Engineer: The target is the C-type lectin domain of the secretory phospholipase A2 receptor from Pongo abelii.

Target sequence: HGGFCYKIDTVLRSFDQASSGYYCPPALVTITNRFEQAFITSLIGSVVKMKDSYFWIALQDQNDTGEYTWKPAGQKPEPVQYTHWNAHQPRYSGGCVAMRGRHPPGRWEVKHCRHFKAMSLC

Starting nanobody, numbered sequentially: QVQLQESGGGLVQAGGSLRLSCAASGSSFSIINMGWYRQAPGKQRELVAAIDDKGITDYANSVKGRFTISRDNAANTVYLQMNSLKPEDTAVYYCNVQIVTSELAGPDYWGQGTQVTVSS

A model of the two together, with the target as the first chain:
């Protein structure tokens, strides 16, 4: 939609697995404006109606600097202008970002890159 | 919903040991990840140790060799054995669990936190 192809990988994976380009080709999604965010929030709706989950997006604080950047697989980091953080987020540096499925749907939260497992938006 | 009960924190002299426990209770769930995070005053929360449902562990470099995470799947309980404690380990320690049910695929839950204070 909007000249982009999105899909959802419903297997729970760490960010490191999901961002490799193998399980979520070509890459985890980037989100650059409110219209793209609204579309993606709508897209996850059928999955969330069956099971609530979190969904990886291509946002991380790779160098633990306190600044999150977009880094889809095989691409250089891109700065962030648009954000959709949930209340009190980002909660810590050095993490990876997942989108909430419910309560509220679509909001971004920081999760541990290797420990936390989530679905993926590709 | 899942409820978490943390215990085992307190005041201890440097070089001492503490064992933290976190028990998860509630109706019909599986725990795919359990872990301990800590937050010192003026610092951000950081992962200390994690263990998944296959027994694979992950440790912060600052605690490797001193802390050991383990889990009792029958009791839905995670433990953190903290040995050779240092003043730098002083923090509020939080339990985190990630669950799966028929209606949930991976939300996480946090404990209320337990204070660990290591005096020199």
């Amino acid at each position: 939609h909007g000249g982009f192809c999105y899909k959802i990988d419903t297997v729970l994976r760490s960010f490191d697995q999901a961002s490799s380009g193998y399980y979520c080709p070509p890459a985890l999604v980037t989100i650059t404006n409110r219209f793209e965010q609204a579309f993606i929030t709508s897209l996850i709706g059928s999955v969330v109606k069956m099971k609530d989950s979190y969904f990886w997006i291509a946002l991380q604080d790779q160098n633990d600097t306190g600044e999150y950047t977009w880094k889809p697989a095989g691409q250089k980091p891109e700065p962030v202008q648009y954000t959709h953080w949930n209340a009190h987020q980002p909660r810590y540096s050095g993490g990876c970002v997942a989108m909430r499925g419910r309560h509220p749907p679509g909001r971004w939260e920081v999760k541990h890159c290797r420990h936390f497992k989530a679905m993926s938006l590709c | 919903q899942v409820q978490l009960q943390e215990s085992g924190g307190g005041l201890v002299q440097a070089g001492g040991s503490l064992r933290l426990s976190c028990a998860a209770s509630g109706s019909s769930f599986s725990i795919i990840n359990m872990g301990w995070y800590r937050q010192a005053p003026g610092k951000q929360r950081e992962l200390v140790a994690a263990i998944d449902d296959k027994g694979i562990t992950d440790y912060a470099n600052s605690v490797k060799g001193r802390f050991t995470i383990s889990r009792d799947n029958a009791a839905n309980t995670v433990y953190l054995q903290m040995n050779s404690l240092k003043p730098e380990d002083t923090a509020v320690y939080y339990c985190n669990v990630q669950i799966v049910t028929s209606e949930l695929a991976g939300p996480d839950y946090w404990g209320q936190g337990t204070q660990v204070t290591v005096s020199s």

All structures and outcomes here come from computed predictions of the interface, not from measurements.

The first mutant is I56D, in the binder's CDR2, where the isoleucine has no consistent contact with the target. What happens?

Analyst: Predicted binding is unchanged. Aspartate finds no lasting partner either, which probably explains the tolerance. The starting design remains the parent.

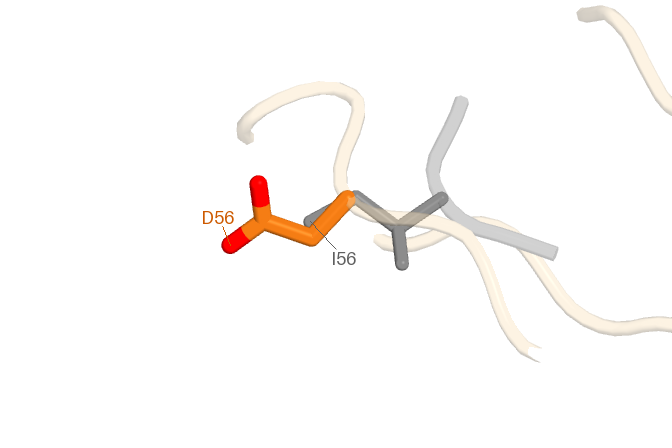
Binder substitution I56D, with the old side chain gray and the new one orange; target residues, blue in other close-ups, are too distant to appear. These views use one predicted model apiece and draw its polar contacts as dashes; the text counts only contacts that most of the models share.

Engineer: What about D58Y+V100D? Binder D58 in CDR2 forms a salt bridge with target R114, while V100 in CDR3 grazes target L12 and K51.

Analyst: The pair reduces predicted binding, and no reliable bound structure emerges. Losing the salt bridge is a plausible cause, but the two substitutions' effects cannot be separated.

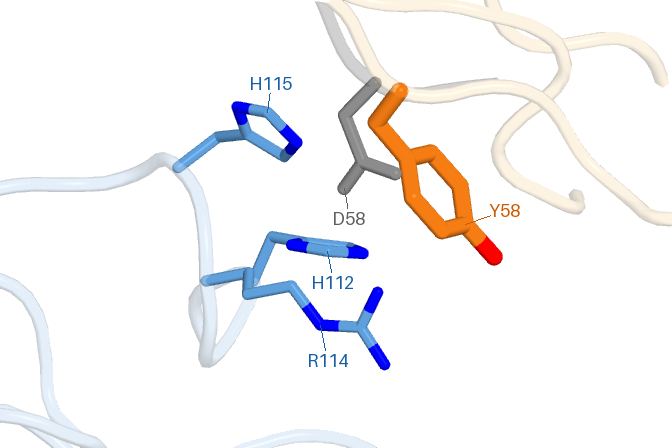
Binder D58Y with target H112, R114 and H115.

Engineer: The binder's D52, in CDR2, only brushes target K117. How does D52R fare?

Analyst: Predicted binding is greatly reduced, and the binder's placement becomes uncertain. Arginine may be too bulky here, or its positive charge may be repelled by that lysine.

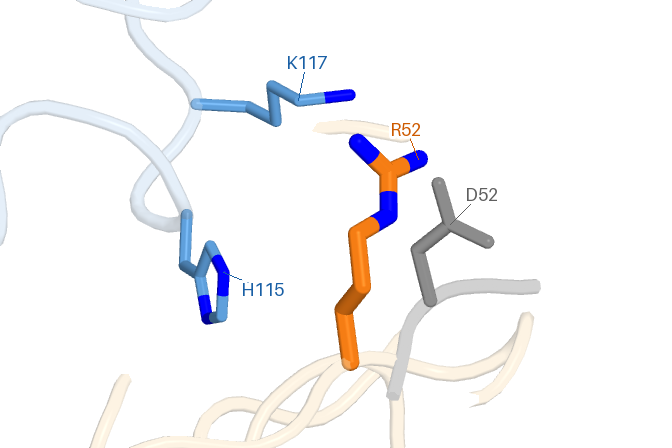
Binder D52R with target H115 and K117.

Engineer: Next is A105L+D108E, in CDR3. Binder A105 rests against target K51 and hydrogen-bonds through its backbone to target D52 and S53. Binder D108 makes a salt bridge with target K111 and touches F116.

Analyst: This leaves predicted binding essentially unchanged, so neither substitution is kept. The leucine meets target L12 and M119 and retains the backbone bond to D52, while glutamate preserves both of aspartate's contacts. The alanine's other contacts disappear, as does binder T101's bond to target K51, so gains and losses may cancel.

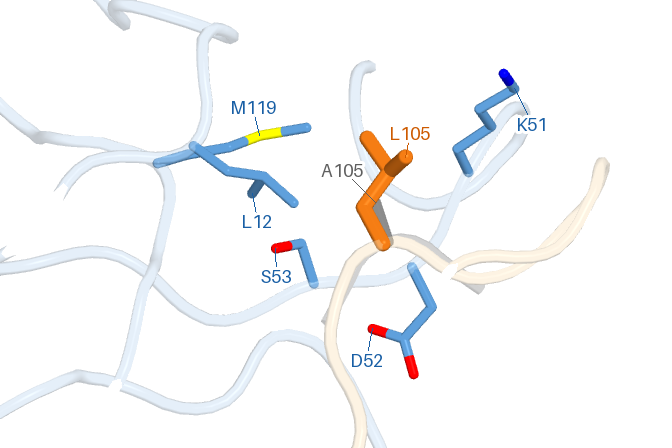
Binder A105L with target L12, K51, D52, S53 and M119.

Engineer: And G35P+D108S? Binder G35 in CDR1 hardly reaches target H115, and binder D108 has its contacts with target K111 and F116.

Analyst: There is a large reduction in predicted binding, with no trustworthy complex to inspect. Proline could distort the backbone, and serine removes a negative charge beside the target lysine. Either or both could be responsible.

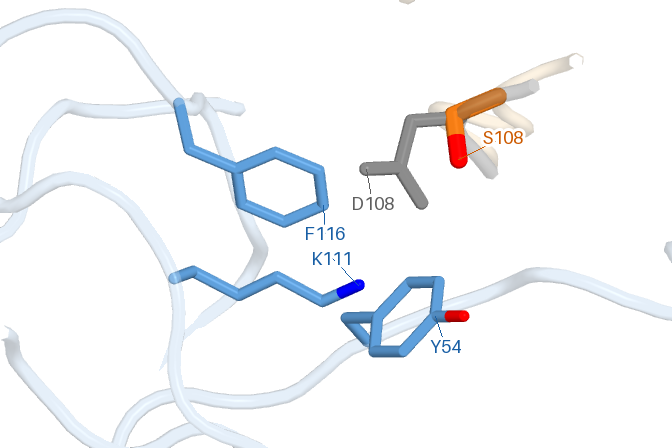
Binder D108S with target Y54, K111 and F116.

Engineer: Binder E103 in CDR3 shares a backbone-to-backbone hydrogen bond with target D52. What does reversing its charge with E103R do?

Analyst: Predicted binding stays about the same. The bond survives, presumably because it does not involve the side chain.

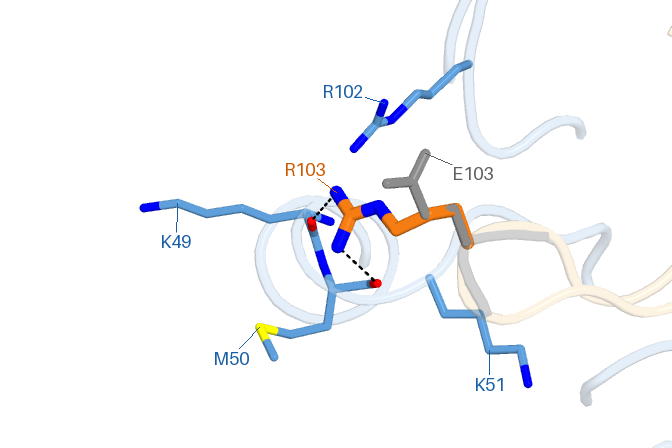
Binder E103R with target K49, M50, K51 and R102.

Engineer: In CDR1, binder N33 lies against target H115 and hydrogen-bonds to its backbone. What about N33E?

Analyst: It sharply reduces predicted binding, and the new contacts cannot be read with confidence. Glutamate is longer, charged and unable to donate a side-chain hydrogen bond, so it may fit poorly against the target backbone.

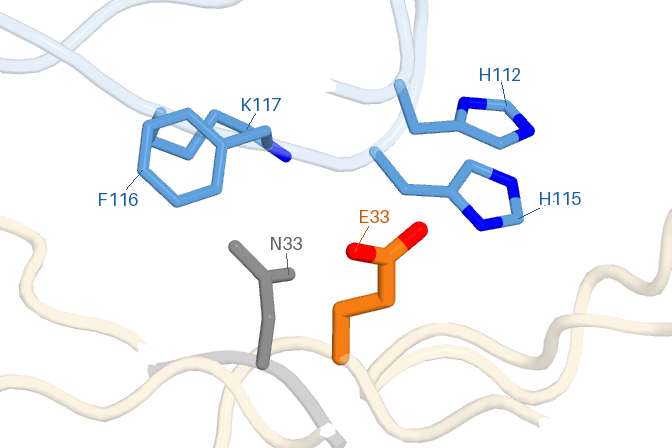
Binder N33E with target H112, H115, F116 and K117.

Engineer: S102E replaces a CDR3 serine that just skims target M50 and K51. What is the result?

Analyst: No appreciable change in predicted binding. Glutamate makes no persistent contact, and binder T101 loses its backbone bond to target K51, which suggests that bond is dispensable in this parent.

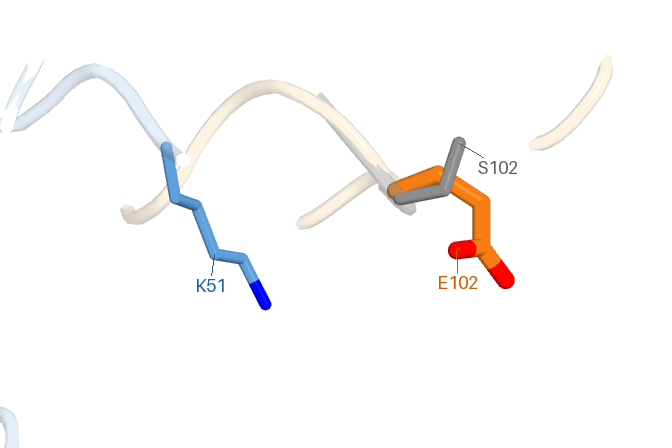
Binder S102E with target K51.

Engineer: How about D58W, at the binder aspartate that pairs with target R114?

Analyst: Predicted binding is greatly reduced, with no dependable arrangement of the two proteins. Tryptophan removes the charge and adds bulk. Both mutants with an aromatic residue here do poorly, consistent with a preference for a small acid beside the target arginine.

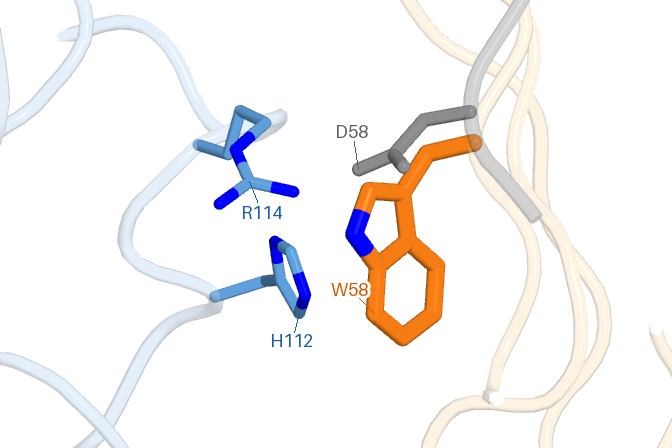
Binder D58W with target H112 and R114.

Engineer: N33A shortens the binder asparagine that touches target H115 and bonds to its backbone. What follows?

Analyst: Predicted binding is reduced, though less than with N33E. Alanine still touches the histidine but cannot make the hydrogen bond. In CDR3, T101 and A105 also lose contacts with target K51, and E103 with target D52. The asparagine may therefore help position the wider interface.

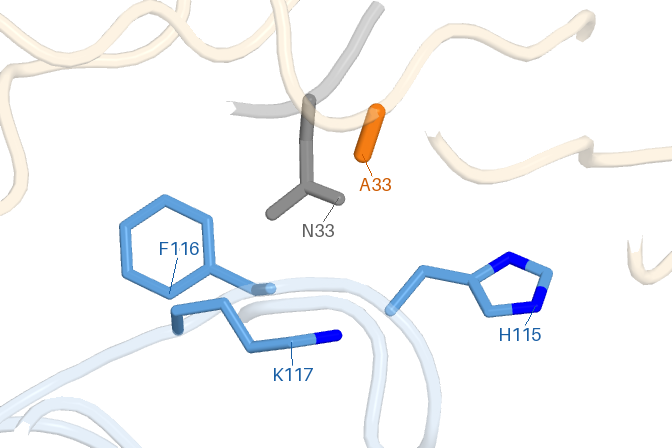
Binder N33A with target H115, F116 and K117.

Engineer: What does D108F do on its own? The binder aspartate pairs with target K111 and sits against F116.

Analyst: It causes a steep reduction in predicted binding, and no convincing bound structure results. Any aromatic contact with target F116 apparently fails to compensate for putting a large, nonpolar ring beside the lysine.

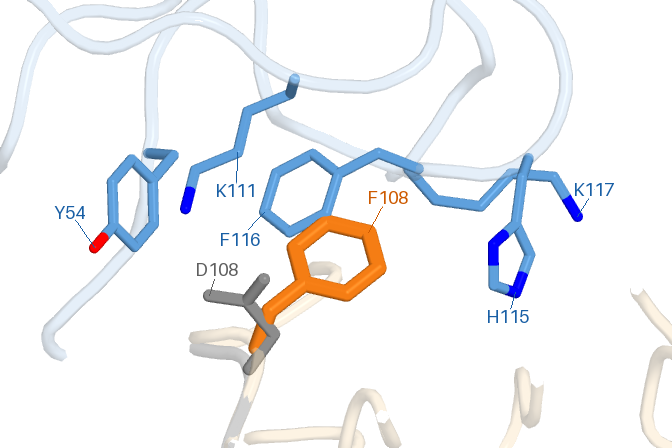
Binder D108F, overlaid on the parent's pose, with target Y54, K111, H115, F116 and K117.

Engineer: Now Q98N+L104E, both in CDR3. Binder Q98 lies against target F116 and K117 and hydrogen-bonds to the latter's backbone. Binder L104 lightly touches target K51 and D52.

Analyst: Predicted binding is improved, and this mutant becomes the parent. Binder N98 keeps only the contact with target F116, and binder E104 rests against target D52 despite their like charges.

The binder also shifts. Its framework Y37 now meets target Y92, while its Q44 leaves Y92 to touch target G66 and bond to that backbone. Binder I32 and A50 lose their contacts with target K117 and H115, respectively. The benefit may come from this repositioning, but neither substitution can be credited alone.

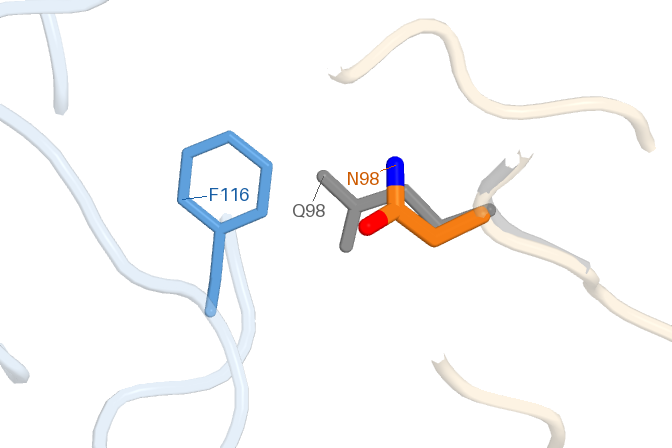
Binder Q98N with target F116, the old binder overlaid on the new pose.

Engineer: In this parent, binder D108 still forms a salt bridge with target K111. How does D108E fare here?

Analyst: It improves predicted binding and is carried forward. Glutamate trades the salt bridge for a hydrogen bond to target Q89, although it comes near the like-charged target E109. Binder E103, E104 and A105 gain hydrogen bonds to target R102, S53 and K51, respectively. The close approach of like charges between binder E104 and target D52 is relieved, while binder R45 loses a backbone bond to target S93.

The extra length may let CDR3 settle more favorably. The same substitution brings no gain alongside A105L in the starting design, so its value seems to depend on context.

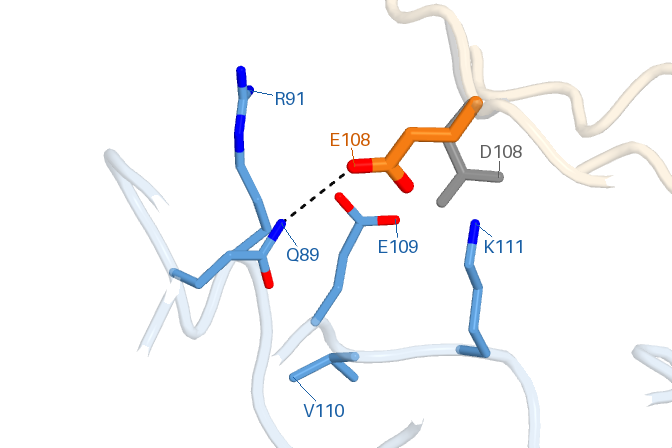
Binder D108E with target Q89, R91, E109, V110 and K111.

Engineer: Its neighbor in the binder, P107, makes only glancing contact with target Y54 and K111. What about P107N?

Analyst: Predicted binding is greatly reduced. Asparagine gains a hydrogen bond to target R100, but binder Q44, E103 and E104 lose theirs to target G66, R102 and S53. Proline's rigidity probably supports the loop shape that those contacts need.

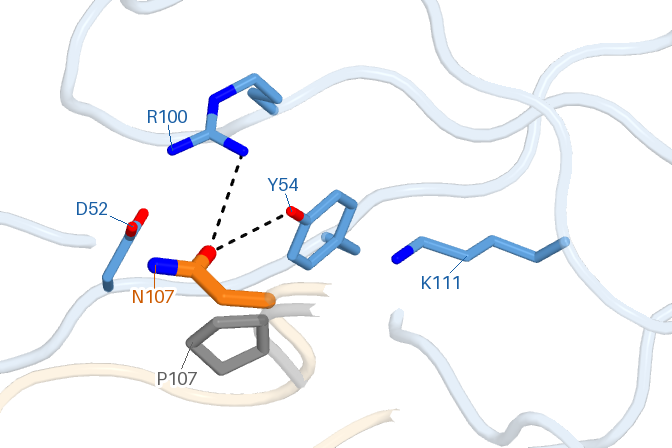
Binder P107N with target D52, Y54, R100 and K111.

Engineer: Binder E104 hydrogen-bonds to target S53. What happens with E104V?

Analyst: Valine reduces predicted binding. It touches target D52, but its side chain cannot hydrogen-bond. Binder E103 also loses its bond to target R102, and binder A105 its contacts with target K51. A polar side chain here may help anchor this stretch of the loop.

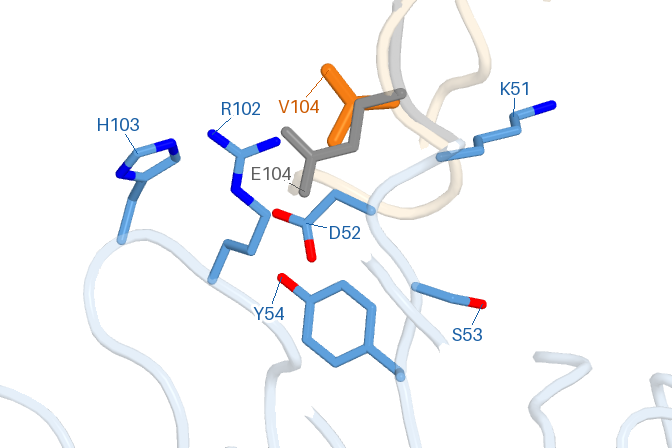
Binder E104V with target K51, D52, S53, Y54, R102 and H103.

Engineer: Which design is best overall?

Analyst: Q98N+L104E+D108E. Its predicted binding is greatly improved over the start, though the modelled interface is only moderately confident.

Its sequence is: QVQLQESGGGLVQAGGSLRLSCAASGSSFSIINMGWYRQAPGKQRELVAAIDDKGITDYANSVKGRFTISRDNAANTVYLQMNSLKPEDTAVYYCNVNIVTSEEAGPEYWGQGTQVTVSS

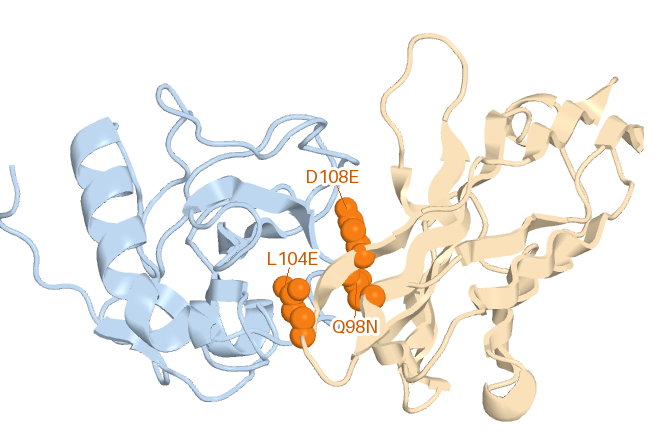
The final complex, with the target pale blue, the binder pale orange and the side chains of Q98N+L104E+D108E as orange spheres.

Engineer: What does this target want from a binder?

Analyst: The predictions favor a small acid at binder position 58, facing target H112 and R114, and a neutral amide at binder position 33, against target H115. In CDR3 they favor N98 against target F116 together with E104 bonded to target S53, and, in that setting, E108 reaching target Q89. Proline at binder position 107 appears to hold this loop so its backbone can bond to target K51, R102 and K111. The framework contributes too, with aromatic Y37 and W110 against target Y92, and polar Q44 at target G66.

On the binder, the predictions argue against aromatics at 58 or 108, arginine at 52, glutamate or alanine at 33, valine at 104 and asparagine at 107.